The target was a DUF2922 domain-containing protein from Youngiibacter.

Target sequence: MNSLSMVFVNKAGRNSTVRIPKVRTDVTELEIQELMNLLITKNVLFEGDQELESIDSAVITRQETMAV

Starting nanobody, numbered sequentially along the chain: QVQLVESGGGLVQTGGSLRLSCAASGRPLSLYNMGWFRQAPGKEREFVSSINWNGGRTFYANSVKGRFTISRDNAKNTVYLQMNSLKAEDTAVYYCAAESWMKRLSTDESDYDYWGQGTQVTVSS

Structure prediction before any mutation:
Amino acid sequence: MNSLSMVFVNKAGRNSTVRIPKVRTDVTELEIQELMNLLITKNVLFEGDQELESIDSAVITRQETMAV
Amino acid sequence: QVQLVESGGGLVQTGGSLRLSCAASGRPLSLYNMGWFRQAPGKEREFVSSINWNGGRTFYANSVKGRFTISRDNAKNTVYLQMNSLKAEDTAVYYCAAESWMKRLSTDESDYDYWGQGTQVTVSS
């Protein structure tokens, strides 16, 4: 199981993280890039100086669960 | 993995201009943040400029601000350094470097995993 954290810089100059708790294990780097660009371009998640302006980083975290 | 090859270096007079190119192969350049570093004889390698994978952020060393411009053309798999108003102190071997696009854009050479061979820039008075 993978989670995705997408870190942006907003118009106030502060970091803003959008996290997806469960992503497909076969998600590609290009798909993640397209999503991050889309979130900035559409700018529908935040208003005013909280609007996303640029990209800081992204992290995919593998959450390994111990089997039985 | 990604291979980087610099070009465009040469001999130029003080006040002149050069444009360096860094061609990438093996992987799309869009998967990388890119940096330019330089090393003069007998000195440590130093940061010059960096640009993130989509071009939305850039950094410049104070010594080159206003004179150098980093850019990228992902369709040509190439990053550029336009160097204007060149000074003798700009004489160095210039290296292109890459780090994962997922990392925060860096000015620290230790964060860059892939390096070109370098291209010599010599500024004569």

All structures and effects on binding described here were computed, and none was measured.

## Step 1: Position 30

Binder serine 30, in CDR1, was mutated to methionine. Its backbone had formed a hydrogen bond with Gln33 on a target helix. Carrying this mutation, the modelled complex appeared more stable than the starting one. Methionine kept the bond and also rested against target Leu30, so its longer, nonpolar side chain may have helped cover the helix. The variant became the reference, the best design so far and the base for further mutations.

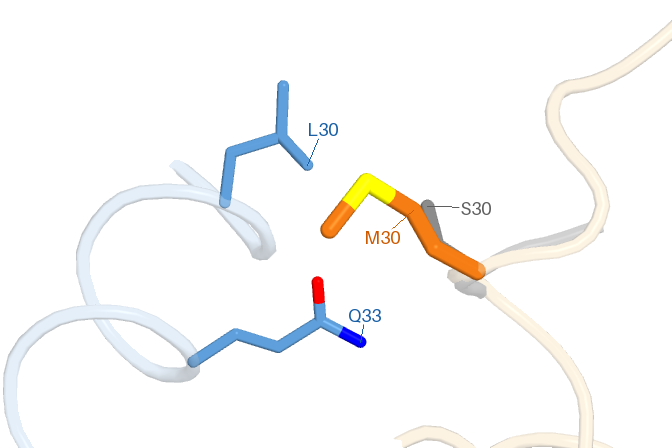
Serine 30 to methionine beside target Leu30 and Gln33, with the old side chain in gray, the new one in orange and target residues in blue. Each close-up shows one of several predicted models, with close polar atoms joined by dashes; the text counts only contacts that most of the models share.

## Step 2: Position 104

In CDR3, arginine 104 was mutated to serine. The arginine had lain against target Asp56 and formed a salt bridge with it. The predicted effect was inconsequential, and the reference kept its arginine. Serine hydrogen-bonded to the same aspartate, which suggested that a small polar group could stand in for the charge pair.

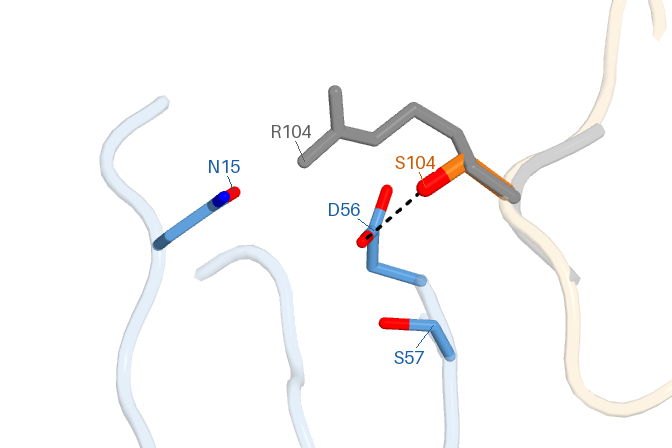
Arginine 104 to serine, with target Asn15, Asp56 and Ser57.

## Step 3: Positions 54, 57 and 101

This step changed asparagine 54 to tryptophan and arginine 57 to serine in CDR2, and tryptophan 101 to leucine in CDR3. The asparagine had hydrogen-bonded to target Asn37, while the arginine had contacted target Ser54 and formed a salt bridge with Asp56. Trp101 had hydrogen-bonded to target Glu29 and nestled among Glu29, Ile32, Gln33, Met36 and Ala58.

Together, the mutations pushed predicted binding sharply downward. The binder could no longer be placed reliably. Leucine lacks both the broad ring and the hydrogen-bond donor of tryptophan, a plausible cost, though its share could not be separated from the CDR2 changes.

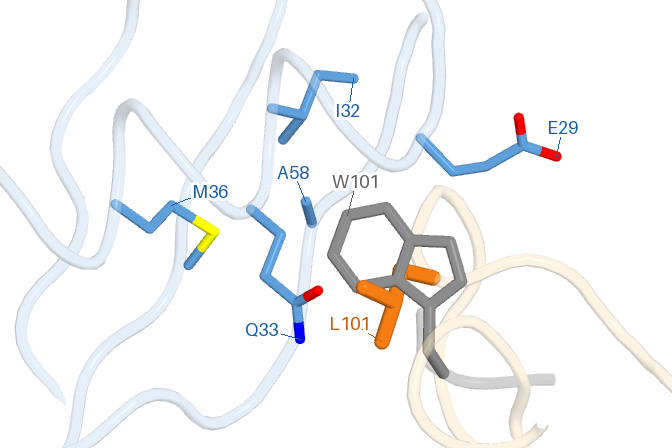
Tryptophan 101 to leucine among target Glu29, Ile32, Gln33, Met36 and Ala58.

## Step 4: Positions 34, 52 and 102

The mutations were methionine 34 to alanine in CDR1, asparagine 52 to serine in CDR2 and methionine 102 to proline in CDR3. Met34 had made no consistent target contact, and Asn52 had only grazed target Ile55. Met102 had rested on target Ala58 and Ile60, its backbone hydrogen-bonded to that of Ala58.

The model expected binding to fall steeply and gave no dependable structure. Proline has no backbone NH and restricts the chain, so it may have disrupted pairing with the target strand, although the other mutations could also have unsettled the loops.

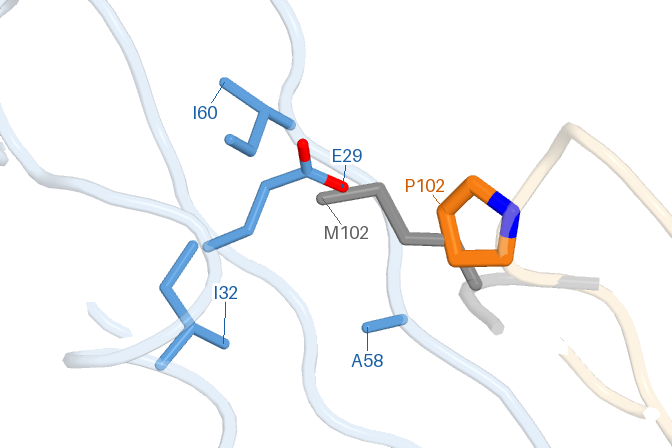
Methionine 102 to proline, overlaid on the earlier design's pose, with target Glu29, Ile32, Ala58 and Ile60.

## Step 5: Positions 31, 54 and 57

Leucine 31 to phenylalanine in CDR1 was combined with asparagine 54 to methionine and arginine 57 to methionine. The leucine had leaned on target Glu29, and the CDR2 pair had supplied polar links to target Asn37 and Asp56. With these mutations, the predicted complex appeared far less stable than the reference.

Phe31 spread over target Glu29, Leu30 and Gln33, and Met54 met target Ile40 and Ile55. Met57 only brushed target Val9, Ser54 and Ile55, while binder Trp53 lost contact with Asn37. The added nonpolar contact apparently did not make up for the lost hydrogen bond and salt bridge.

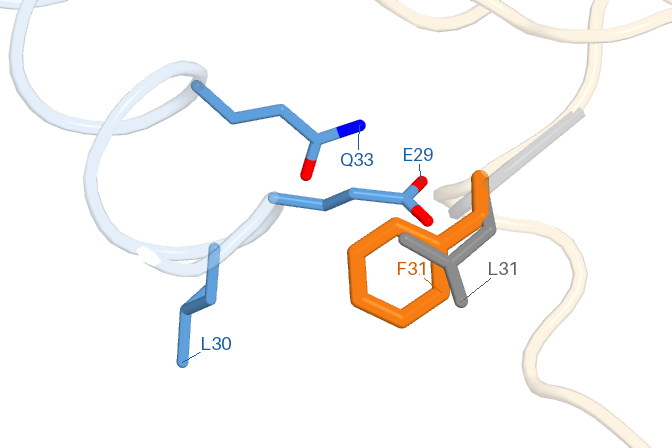
Leucine 31 to phenylalanine, with target Glu29, Leu30 and Gln33.

## Step 6: Positions 53, 103 and 105

Tryptophan 53 was mutated to glutamine in CDR2, along with lysine 103 to isoleucine and leucine 105 to asparagine in CDR3. The tryptophan had covered target Gln33, Asn37 and Ile55. Both CDR3 residues had skimmed target Asp56, and the lysine also Ser57.

The computed verdict was strongly detrimental, with the binder's placement left uncertain. Losing a ring that spanned the target's helix and strand was a likely cause, but that mutation was not tested alone.

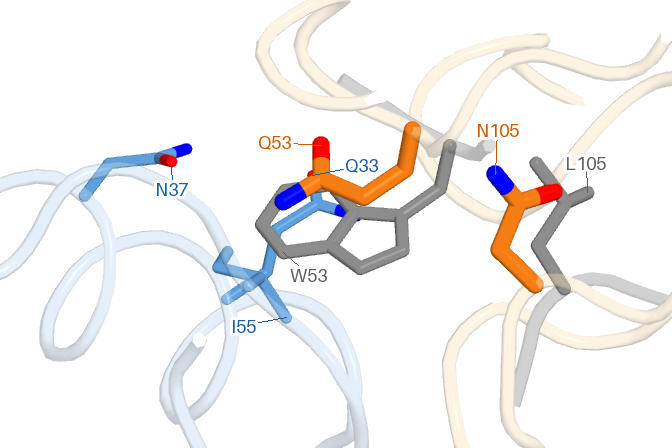
Tryptophan 53 to glutamine and leucine 105 to asparagine, with target Gln33, Asn37 and Ile55.

## Step 7: Positions 57, 102 and 105

The binder received arginine 57 to serine, methionine 102 to valine and leucine 105 to arginine. Arg57 had engaged target Ser54 and Asp56, Met102 had sat on Ala58 and Ile60, and Leu105 had just reached Asp56.

The combination drove predicted binding far downward, and no trustworthy arrangement emerged. Serine could not retain the salt bridge, and the shorter, branched valine may have fitted the strand poorly, but the individual effects remained unknown.

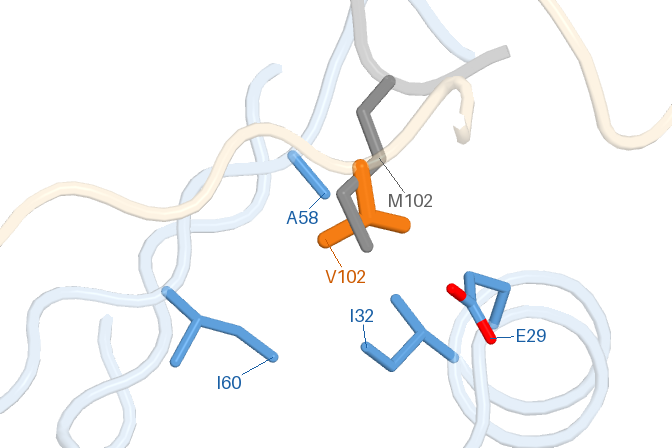
Methionine 102 to valine, with target Glu29, Ile32, Ala58 and Ile60.

## Step 8: Position 31

Binder leucine 31, which had rested against target Glu29, was mutated to tyrosine. The model expected binding to rise, and the variant became the reference, now carrying Met30 and Tyr31.

Tyrosine lay across both Glu29 and Gln33 of the target. Its flat ring probably covered these long side chains more fully, with a hydroxyl suited to their polar ends. Phenylalanine had also reached them in step 5, hinting that the loss there came from the accompanying CDR2 mutations.

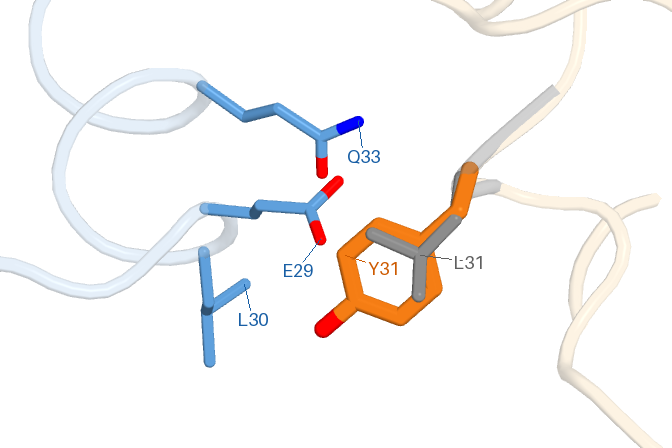
Leucine 31 to tyrosine, with target Glu29, Leu30 and Gln33.

## Step 9: Positions 31, 52 and 54

This step changed binder tyrosine 31 to asparagine, asparagine 52 to valine and asparagine 54 to tyrosine. The old residues had, respectively, covered target Glu29 and Gln33, grazed Ile55 and hydrogen-bonded to Asn37.

Carrying all three, the modelled complex appeared much less stable than the reference, and its geometry was unresolved. Removing the ring at 31 and crowding the polar site at 54 could each have contributed.

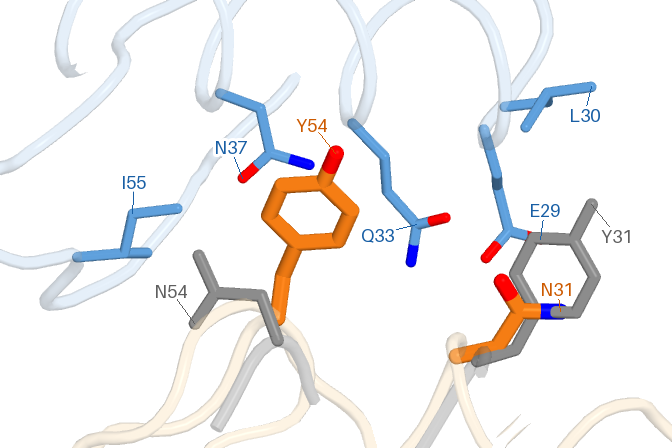
Tyrosine 31 to asparagine and asparagine 54 to tyrosine, overlaid on the earlier pose, with target Glu29, Leu30, Gln33, Asn37 and Ile55.

## Step 10: Positions 54, 56 and 57

Within CDR2, asparagine 54 went to leucine, glycine 56 to alanine and arginine 57 to glutamine. The asparagine had bonded to target Asn37, the glycine had lightly touched target Ser54, and the arginine had engaged Ser54 and Asp56.

The prediction judged this variant severely detrimental and offered no reliable contacts. Leucine's side chain cannot hydrogen-bond and glutamine has no charge, so the loop had plausibly lost its polar attachments.

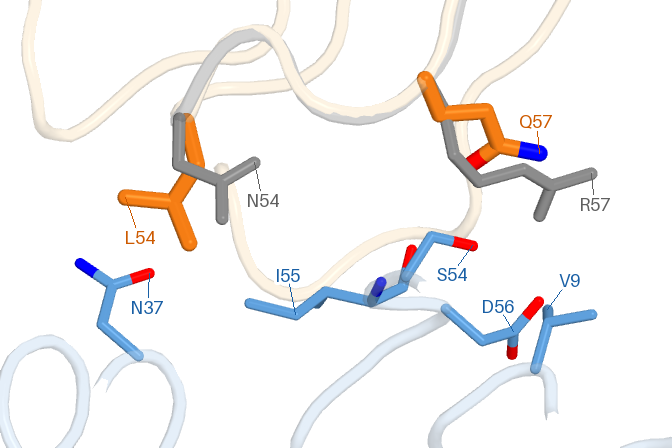
Asparagine 54 to leucine and arginine 57 to glutamine, overlaid on the earlier pose, with target Val9, Asn37, Ser54, Ile55 and Asp56.

## Step 11: Position 57

Binder arginine 57 was mutated to lysine. It had lain along target Ser54 and formed a salt bridge with Asp56. The swap pushed predicted binding steeply downward. Lysine made only glancing contact with target Val9, Ser54 and Asp56, without the bridge. In this setting, positive charge alone seemed unable to replace arginine's reach and flat guanidinium group.

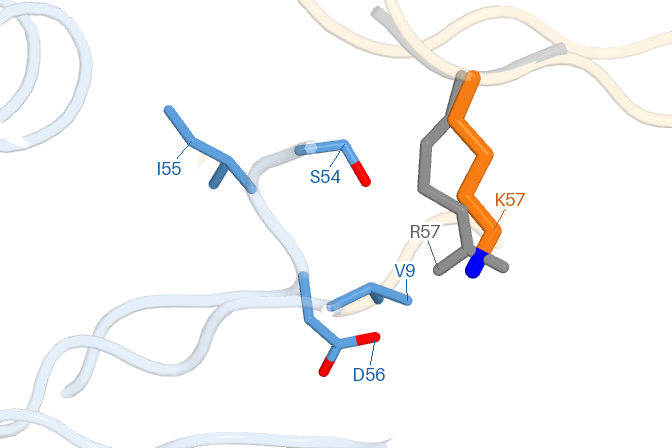
Arginine 57 to lysine, with target Val9, Ser54, Ile55 and Asp56.

## Step 12: Position 54

Binder asparagine 54, the hydrogen-bond partner of target Asn37, was mutated to phenylalanine. The model expected a large fall in binding and could not settle on a placement. This single mutation supported what the combinations had suggested: the site probably favored a polar amide over a bulky ring.

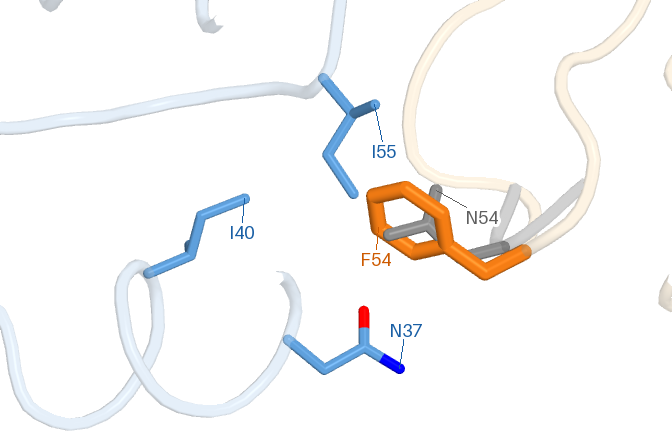
Asparagine 54 to phenylalanine, overlaid on the earlier pose, with target Asn37, Ile40 and Ile55.

## Step 13: Position 57

Binder arginine 57, in contact with target Ser54 and paired with Asp56, was mutated to glutamate. With glutamate, the computed complex appeared far less stable than the reference. No dependable structure resulted, but repulsion between the new carboxylate and target Asp56, on top of the lost salt bridge, was a reasonable explanation.

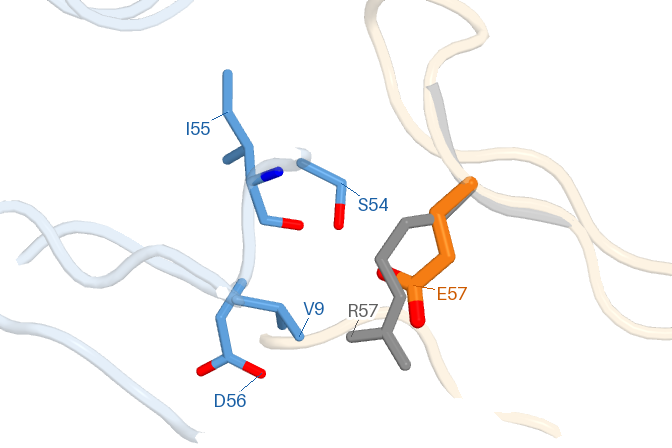
Arginine 57 to glutamate, overlaid on the earlier pose, with target Val9, Ser54, Ile55 and Asp56.

## Step 14: Positions 27, 31 and 56

Arginine 27 to leucine and tyrosine 31 to phenylalanine in CDR1 were joined by glycine 56 to lysine in CDR2. Arg27 had formed a salt bridge with target Glu29, Tyr31 had covered Glu29 and Gln33, and Gly56 had brushed target Ser54.

The predicted verdict was heavily detrimental, with no clear docking geometry. The missing charge at 27 may have mattered, though so might the lost hydroxyl or the loss of glycine's flexibility.

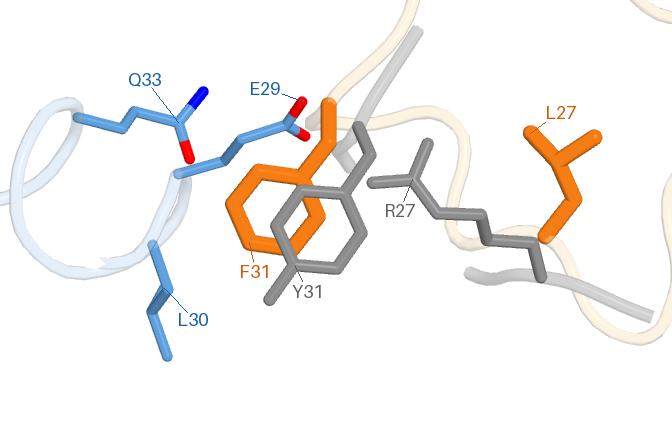
Tyrosine 31 to phenylalanine and arginine 27 to leucine, with target Glu29, Leu30 and Gln33.

## Step 15: Positions 30, 104 and 105

The binder mutations were methionine 30 to valine, arginine 104 to asparagine and leucine 105 to phenylalanine. In this reference, Met30 had made a backbone hydrogen bond to target Gln33. Arg104 had formed a salt bridge with target Asp56, which Leu105 only skimmed.

The set sent predicted binding far downward and left the interface undefined. Since step 2 had given up that salt bridge at little cost, branching at 30 or bulk at 105 seemed likelier causes, though asparagine could not be excluded.

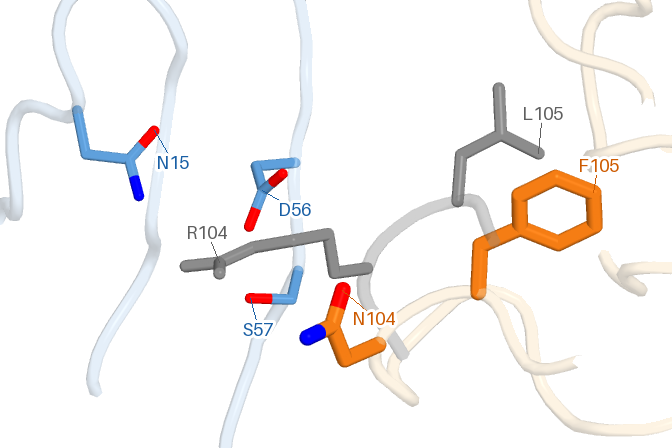
Arginine 104 to asparagine and leucine 105 to phenylalanine, with target Asn15, Asp56 and Ser57.

## Step 16: Position 105

Binder leucine 105, in marginal contact with target Asp56, was mutated to tryptophan. The model expected binding to drop sharply and found no convincing placement. So faint a contact did not explain the loss; the large ring may have disturbed the shape of CDR3.

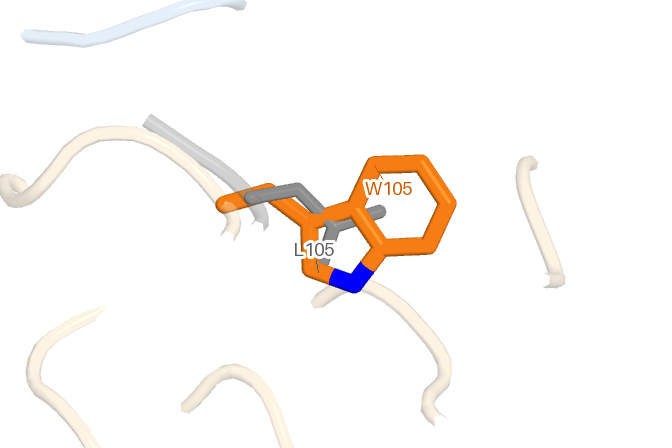
Leucine 105 to tryptophan, with no target residue near enough to be drawn.

## Step 17: Positions 54, 57 and 104

This step changed binder asparagine 54 to glutamine, arginine 57 to lysine and arginine 104 to serine. The asparagine had hydrogen-bonded to target Asn37. Both arginines had formed salt bridges with target Asp56, and Arg57 had also contacted target Ser54. Carrying these mutations, the modelled complex appeared more stable than the reference, and all three were carried forward.

Gln54 kept the bond to Asn37, and Ser104 hydrogen-bonded to Asp56, which Lys57 only grazed. Binder Trp53 lost its contact with target Asn37, and Trp101 its contact with Ala58. These contacts did not explain the gain. Lysine alone had been very unfavorable and serine neutral in an earlier reference, so the mutations probably depended on one another.

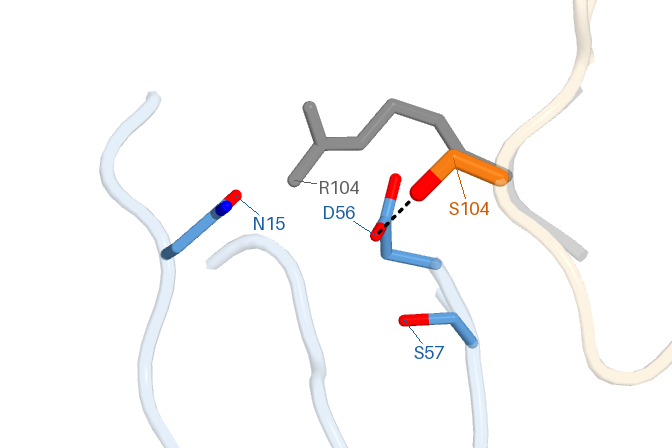
Arginine 104 to serine, with target Asn15, Asp56 and Ser57.

## Step 18: Positions 52, 54 and 101

Binder asparagine 52 went to proline, glutamine 54 to phenylalanine and tryptophan 101 to arginine. Asn52 had brushed target Ile55, and Gln54 had bonded to Asn37. Trp101 had hydrogen-bonded to target Glu29 while lying against it, Ile32, Gln33 and Met36.

The computed verdict was strongly detrimental, and the new contacts could not be established. Phenylalanine at 54 had already fared badly alone, and a charge beside target Ile32 and Met36 or a stiffened CDR2 may have added to the cost.

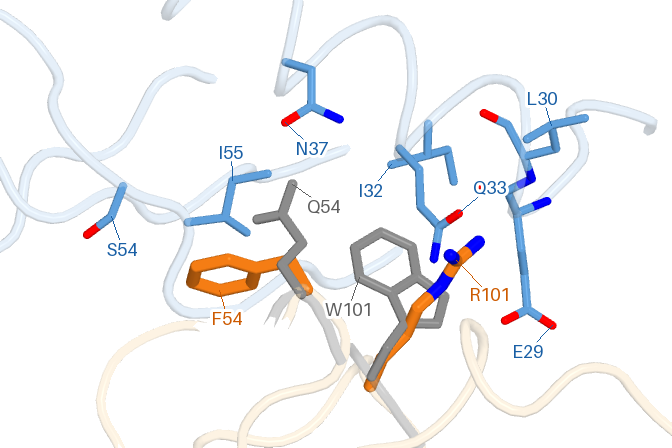
Tryptophan 101 to arginine and glutamine 54 to phenylalanine, overlaid on the earlier pose, with target Glu29, Leu30, Ile32, Gln33, Asn37, Ser54 and Ile55.

## Step 19: Position 30

Binder methionine 30, whose backbone had bonded to target Gln33, was returned to serine. The reversal pushed predicted binding downward, so methionine stayed. Serine kept the same bond, pointing to a side-chain effect, as in step 1. However, methionine's early contact with target Leu30 was no longer evident in the reference, so the contacts left the reason open.

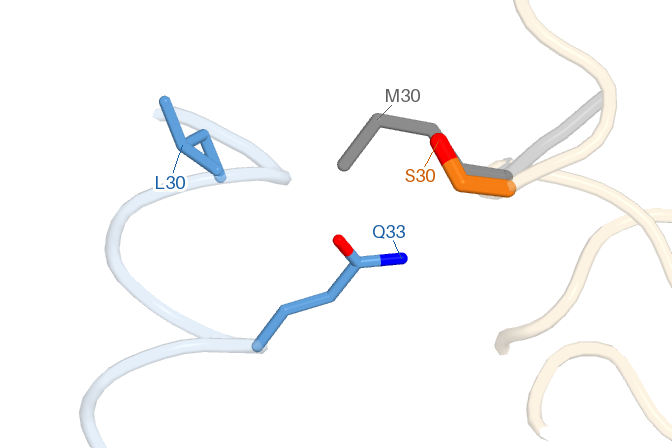
Methionine 30 to serine, with target Leu30 and Gln33.

## The resulting design

The best design came from step 17 and was predicted to bind far better than the starting nanobody, with a confidently modelled interface. It carried serine 30 to methionine, leucine 31 to tyrosine, asparagine 54 to glutamine, arginine 57 to lysine and arginine 104 to serine.

Final sequence: QVQLVESGGGLVQTGGSLRLSCAASGRPLMYYNMGWFRQAPGKEREFVSSINWQGGKTFYANSVKGRFTISRDNAKNTVYLQMNSLKAEDTAVYYCAAESWMKSLSTDESDYDYWGQGTQVTVSS

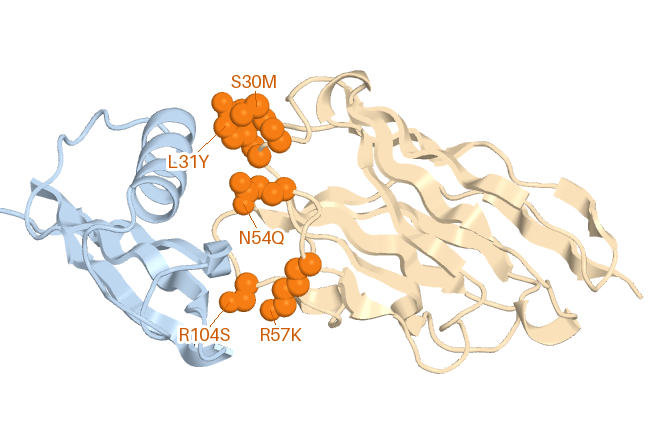
The whole final complex, with the target in pale blue, the binder in pale orange and the side chains that differ from the start as orange spheres.

## What the predictions favored

Along the target helix, the predictions favored methionine at binder position 30, tyrosine at 31 over Glu29 and Gln33, and an amide at 54 to hydrogen-bond with Asn37. The best design also retained binder Arg27 paired with target Glu29, Trp53 across Gln33 and Ile55, and Trp101 against Glu29, Ile32, Gln33 and Met36. On the target strand, binder Met102 paired its backbone with Ala58 and reached Ile60. These four retained residues were changed only in combinations, all unfavorable, so their individual importance remained an inference.

Target Asp56 accepted either arginine or serine at binder position 104. Position 57 favored arginine over single replacements, and lysine did well only alongside Gln54 and Ser104. The predictions argued against aromatic or nonpolar residues at 54, a negative charge at 57 and a large ring at 105, and more tentatively against removing either interface tryptophan or placing proline or valine at 102.